User: The target is antibiotic biosynthesis monooxygenase from Solirubrobacterales.

Target sequence: MPVGVFATWFPLPGREAEVEALLRTMRTYTMTEPGCVAYELHRLPTGFLLYEQYVDLAAIEAHHATSYYRELVAGRGPALVERREVVRAETI

Starting minibinder: HRHRSLEEILEFLEELRRILARAPESDPERTAAELRRRIDRERRRVDDPRLREFLRVLRNQFSFGISLDDSKRIVRRAERRARRQ

In silico complex, binder last:
Amino acid sequence: MPVGVFATWFPLPGREAEVEALLRTMRTYTMTEPGCVAYELHRLPTGFLLYEQYVDLAAIEAHHATSYYRELVAGRGPALVERREVVRAETI
Amino acid sequence: HRHRSLEEILEFLEELRRILARAPESDPERTAAELRRRIDRERRRVDDPRLREFLRVLRNQFSFGISLDDSKRIVRRAERRARRQ
């Protein structure tokens, strides 16, 4: 069952370019994953909106286990943002 | 003072450990949401800019899809970070 993930990143003032670079790097790597159906990055006035789609929950787990997810999203991301908001949804 | 701030951080981290100790294995996302809410409450009560920054970064580490094991690792690393001063 396909699973969608909607993530909004709210960069700290002055860190917008770093967050964009991180997300563009994440897009490049994530789109090589066999379980990734989509990885779309959008600019908002307040930050960035990311839509991801995976073939199933196991594909999301595989994505989270990658070295680049752990380094960039889990490692560097937390210091760059005021917050992140994430919603998981079944794709219908 | 610094040691007072460290004691406050360590006491707070112990509250997070108690949440994790009672967390159901079946719903790690609900547990992560509870951790984020508790951190947000603490952030509203704190005036020290360095502690507010610490809590902001800590809160951001509890994102969607995080396992209970990852949550436990985050709290352990936060304690090490707090003591490293």

All structures and binding changes here are computed predictions, not lab measurements.

Is the binder's Asn60Val mutant predicted to bind more strongly or more weakly?

Expert: Far more weakly. In the parent, Asn60 on helix 3 rests against target Pro78 and hydrogen-bonds to the backbone of Pro78 and Val81. Valine's side chain cannot make those bonds, which may be why no reliable complex emerges.

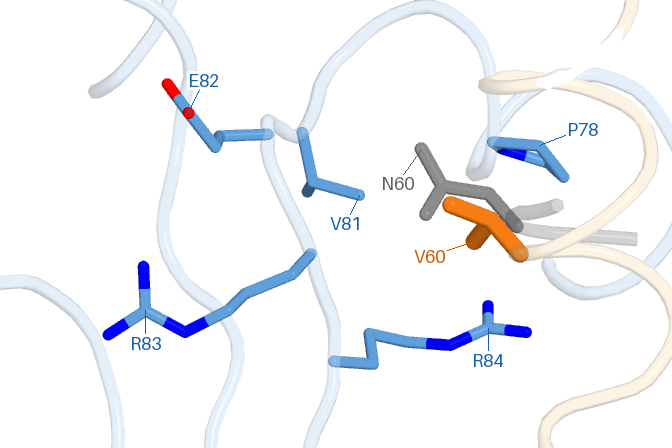
Asn60Val near target Pro78 and Val81, with the old side chain gray, the new one orange and target residues blue. Only one of the repeated predictions is pictured each time, with dashes for its possible hydrogen bonds; a bond that most other predictions lack is treated as absent in the text.

User: If the parent acquires Phe64Ala, which way does predicted binding move?

Expert: Sharply downward. Phe64, in a binder loop, lies against target His64, Val86 and Arg88. Alanine probably leaves that surface uncovered, and the mutant's placement is uncertain.

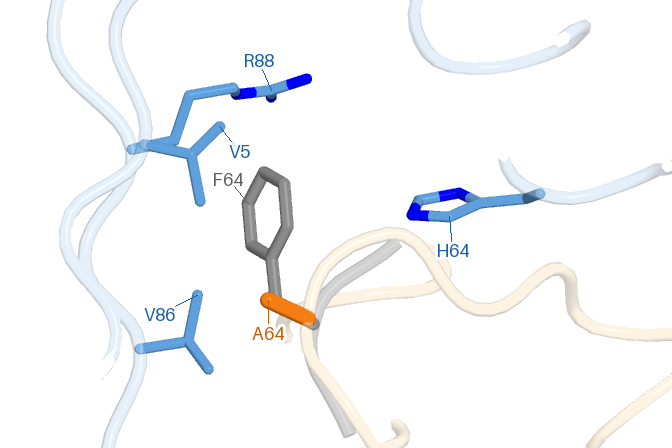
Phe64Ala overlaid on the parent's pose, beside target His64, Val86 and Arg88.

User: Does Asn60Lys + Phe64Tyr gain or lose affinity?

Expert: It loses much of its predicted affinity and has no dependable pose. Lysine replaces the backbone-binding amide with a long, charged chain, while tyrosine adds a hydroxyl to the packing ring. Either could be responsible.

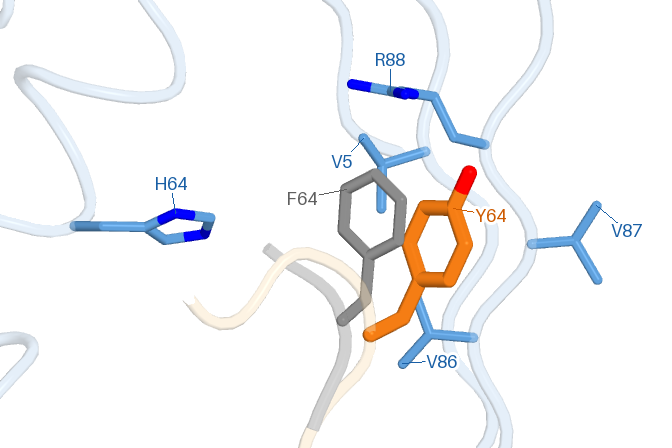
Phe64Tyr overlaid on the parent's pose, near target His64, Val86 and Arg88.

User: Does Phe64Asn make the binder less effective?

Expert: Yes, far less, as modelled. Asparagine still meets target Val86 but loses His64 and Arg88, suggesting that a small polar group cannot replace the broad ring.

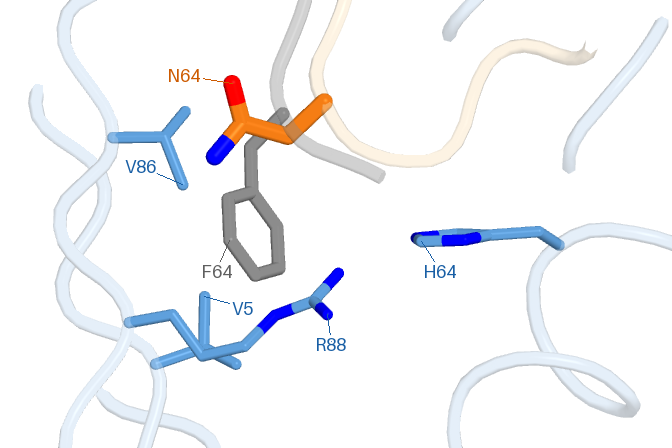
Phe64Asn with target Val5, His64, Val86 and Arg88.

User: Stronger or weaker: which describes Asn60Thr?

Expert: Much weaker in the prediction, with no settled placement. Threonine can hydrogen-bond, but its short, branched side chain may not reach the backbone of target Pro78 and Val81 as asparagine does.

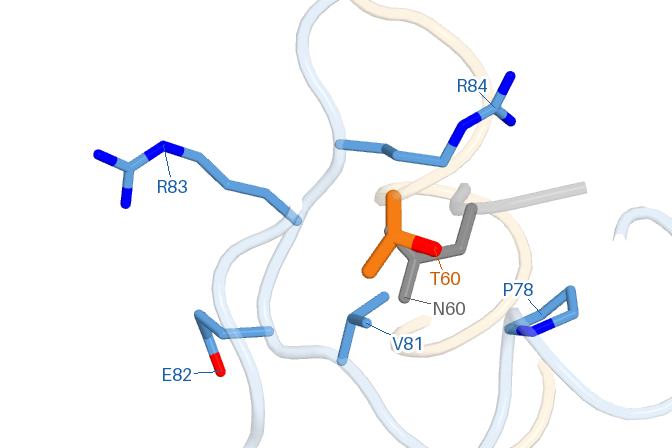
Asn60Thr beside target Pro78 and Val81.

User: Suppose the parent takes on Arg43Asn + Gln61Ile. Where does binding go?

Expert: Steeply down, by prediction. In the parent, Arg43 on helix 2 forms a salt bridge with target Glu82, and Gln61 on helix 3 leans on target Pro78. The swaps remove that positive charge and put a branched hydrocarbon in place of glutamine. No trustworthy pose results, and their effects cannot be separated.

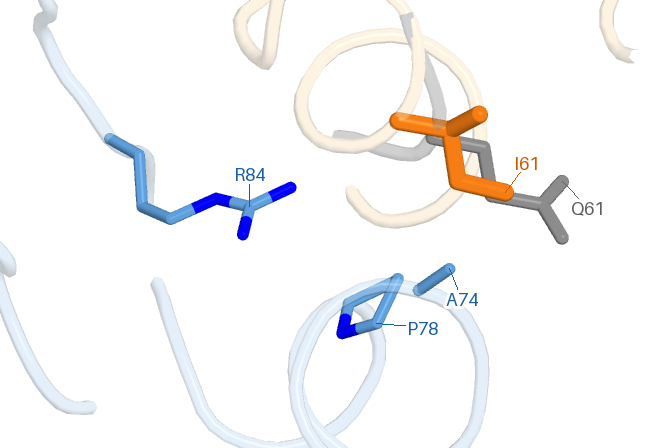
Gln61Ile overlaid on the parent's pose, near target Ala74, Pro78 and Arg84.

User: Is affinity gained or lost with Arg59Lys + Asn60Leu?

Expert: A large loss is predicted, with no convincing complex. Binder Arg59 on helix 3 only grazes target Arg84, and lysine keeps its charge. Leucine cannot reproduce Asn60's hydrogen bonds, making it the likelier cause given the earlier single swaps.

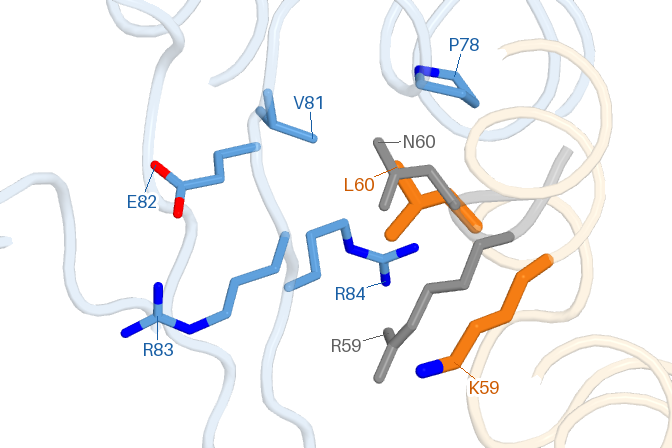
Arg59Lys + Asn60Leu near target Pro78, Val81 and Arg84.

User: Does Phe64Val impair binding?

Expert: Yes, severely, according to the prediction, and the pose becomes uncertain. Valine is hydrophobic but probably too short to span target His64, Val86 and Arg88.

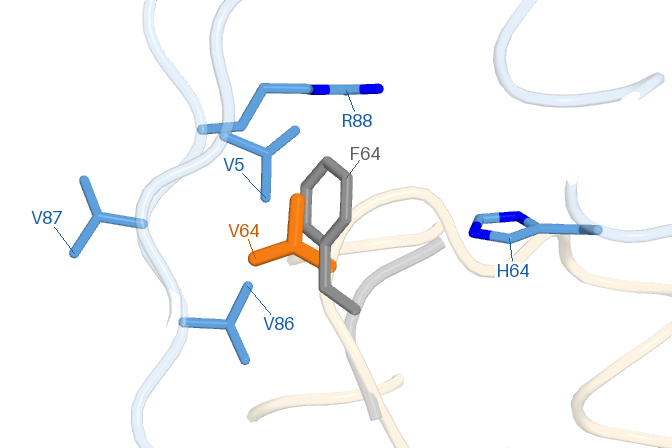
Phe64Val beside target His64, Val86 and Arg88.

User: Would you call Ser63Asn stronger or weaker?

Expert: Stronger in the prediction, and it becomes the parent. Ser63 in the binder's loop only brushes target Tyr69 and Arg84. The longer asparagine hydrogen-bonds to Arg84, plausibly adding an anchor next to binder Phe64.

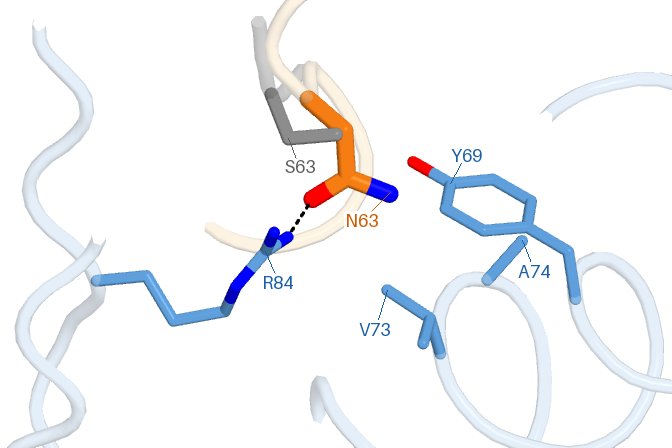
Ser63Asn with target Tyr69 and Arg84.

User: If this parent acquires Phe64Met + Gln85Met, which way does binding shift?

Expert: Far downward in the model. Here the parent's Phe64 contacts target Val86 and Arg88. Methionine keeps both, adding target Val5 and a hydrogen bond from its own backbone to target Tyr69. Binder position 85, at the chain's end, has no lasting contact either way. These contacts don't explain the drop.

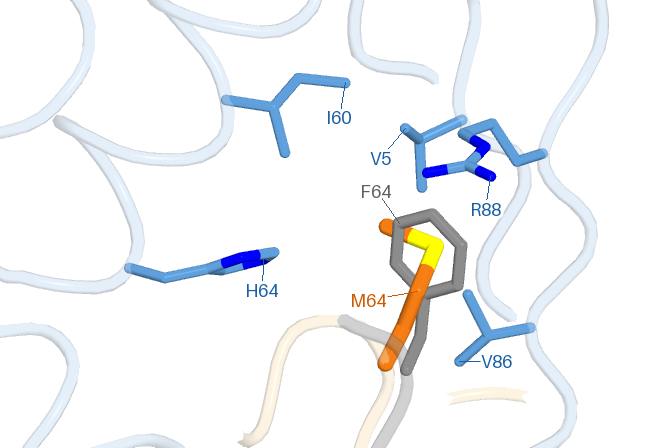
Phe64Met among target Val5, Val86 and Arg88.

User: Does Gly65Ser + Ser67Thr raise or lower affinity?

Expert: It greatly lowers predicted affinity. Binder Gly65 skims target His64, whereas serine there has no steady contact, nor does either residue at 67. Both positions are in the loop, whose shape may depend on glycine's flexibility, but neither swap is isolated.

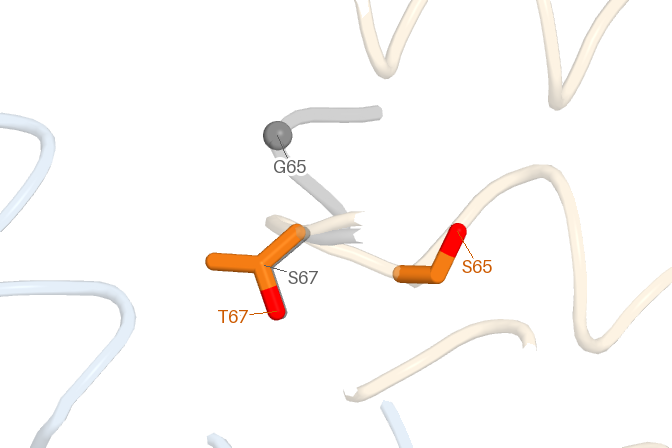
Gly65Ser + Ser67Thr, with the parent overlaid on the mutant's pose.

User: Is the binder less effective with Phe64Met alone?

Expert: Yes, predicted binding falls, though less than when Gln85Met accompanies it. Methionine retains target Val86 and Arg88 and adds Val87. Its flexible chain may fit this parent less snugly than a ring, but the contacts show no obvious loss.

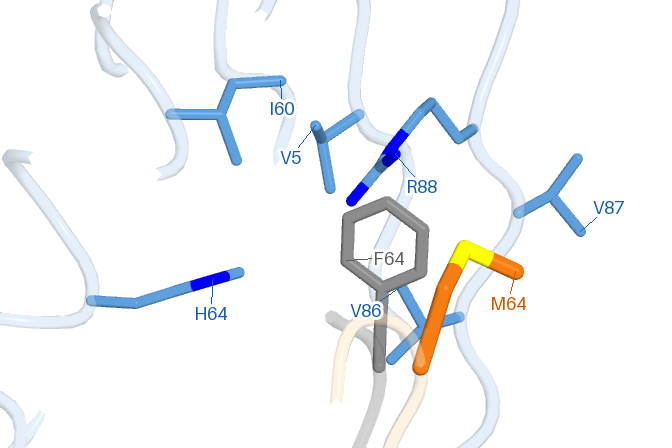
Phe64Met beside target Val86, Val87 and Arg88.

User: Which word fits Arg41Ala + Ile66His, stronger or weaker?

Expert: Weaker, by a wide predicted margin. Neither binder position, 41 on helix 2 or 66 in the loop, holds a target contact before or after, so the cause is unclear.

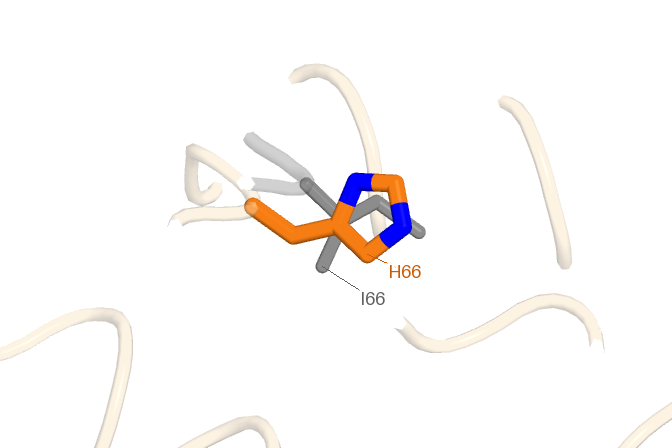
Ile66His, with no target residue close enough to draw.

User: With Gln61Ala + Phe64Met added, where does binding head?

Expert: Far downward, by prediction, and the complex has no reliable arrangement. The parent's Gln61 sits against target Pro78, and its Phe64 against target Val86 and Arg88. Phe64Met alone costs less in this same parent, so Gln61Ala appears to add to the loss, perhaps because alanine is too small to cover Pro78.

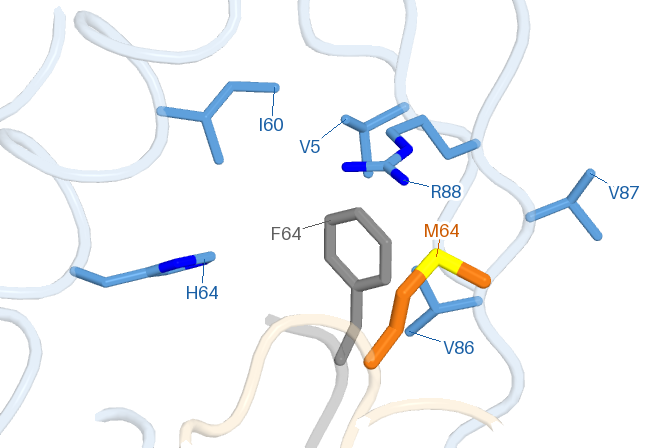
Phe64Met overlaid on the parent's pose, near target Val86 and Arg88.

User: Does Glu42Leu + Glu53Asp gain or lose affinity?

Expert: It gains predicted affinity, so this mutant becomes the parent, keeping Ser63Asn. Binder positions 42 on helix 2 and 53 on helix 3 make no sustained target contact in either form. Binder Phe64 now also meets target Val5 and His64, and its backbone bonds to target Tyr69. An indirect adjustment is possible, but neither swap can take the credit alone.

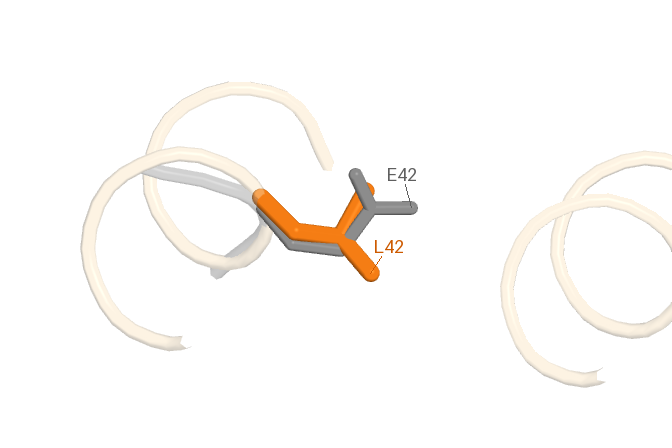
Glu42Leu, with no target residue near enough to show.

User: Does Phe64Met render this new parent less effective?

Expert: No, it is predicted to be about equally effective, and the parent keeps phenylalanine. Methionine stays against target Val86 and Arg88 but gives up Val5, His64 and the bond to Tyr69. The contacts don't explain why the swap is tolerated here yet costly in the previous parent.

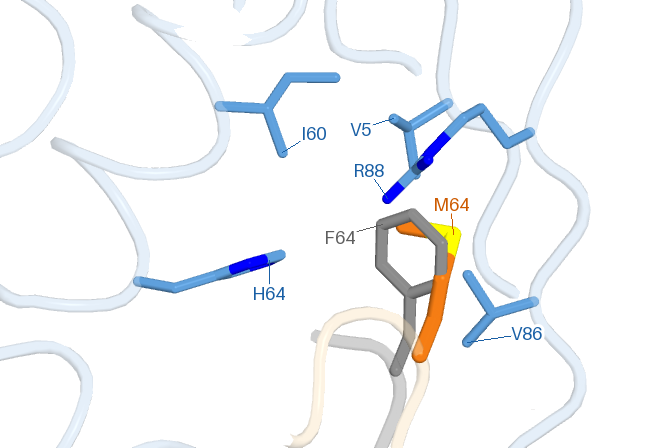
Phe64Met with target Val5, His64, Val86 and Arg88.

User: Pick the word for Ile66His on its own: stronger or weaker?

Expert: Neither; predicted binding is about equal, so the parent stays. Neither residue at this loop position keeps contact with the target, but nearby contacts shift. Binder Asn63 gains packing and backbone hydrogen bonds with target Arg84, while binder Phe64 loses its packing against target His64, Val86 and Arg88. These changes may offset each other.

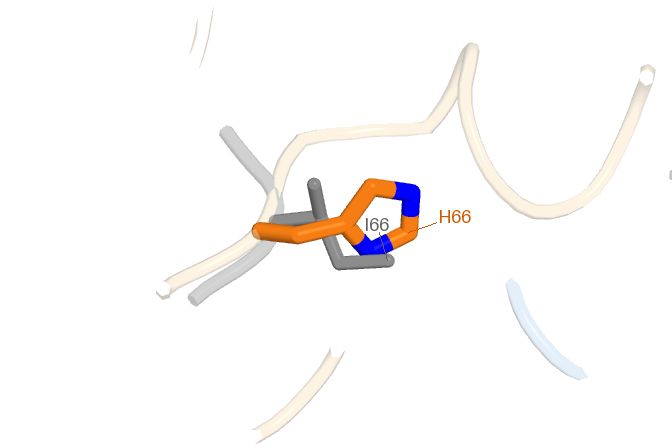
Ile66His, with no target residue within drawing distance.

User: Which design is best overall, and what does this target want from a binder?

Expert: The best carries Glu42Leu + Glu53Asp + Ser63Asn. It is predicted to bind far better than the starting design, with a confidently modelled interface.

Final sequence: HRHRSLEEILEFLEELRRILARAPESDPERTAAELRRRIDRLRRRVDDPRLRDFLRVLRNQFNFGISLDDSKRIVRRAERRARRQ

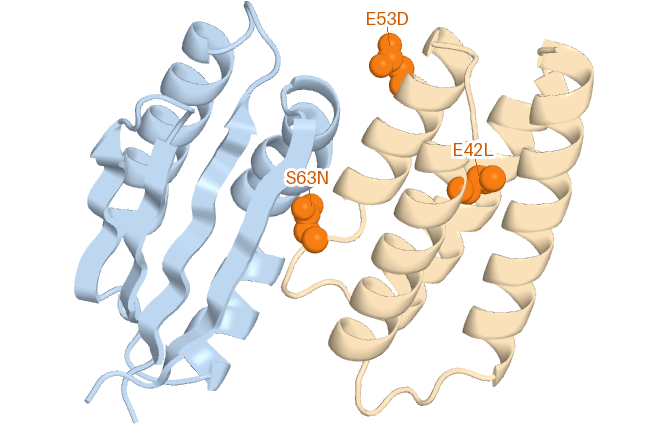
The final complex, with the target pale blue, the binder pale orange and the side chains from Glu42Leu + Glu53Asp + Ser63Asn as orange spheres.

The predictions favor a helix laid against target Pro78. Binder Asn60 bonds to the backbone of target Pro78 and Val81, and every mutant replacing it fares far worse. Binder Val57 and Gln61 cover the proline, while binder Arg56 bonds to the nearby target backbone. Salt bridges join binder Arg43 to target Glu82 and binder Asp70 to target Arg70, though their individual worth is untested.

In the binder's loop, the predictions favor asparagine at 63 to reach target Arg84, and a large hydrophobic side chain at 64 against target Val86 and Arg88. Phenylalanine is the safest choice there, since methionine at best matches it. Leu42 and Asp53 are favored as a pair, for reasons their contacts leave open.

The predictions argue against valine or threonine at binder position 60 and against alanine, valine or asparagine at 64. They also suggest caution in replacing binder Arg43, Gln61 or Gly65, although that evidence comes only from paired swaps.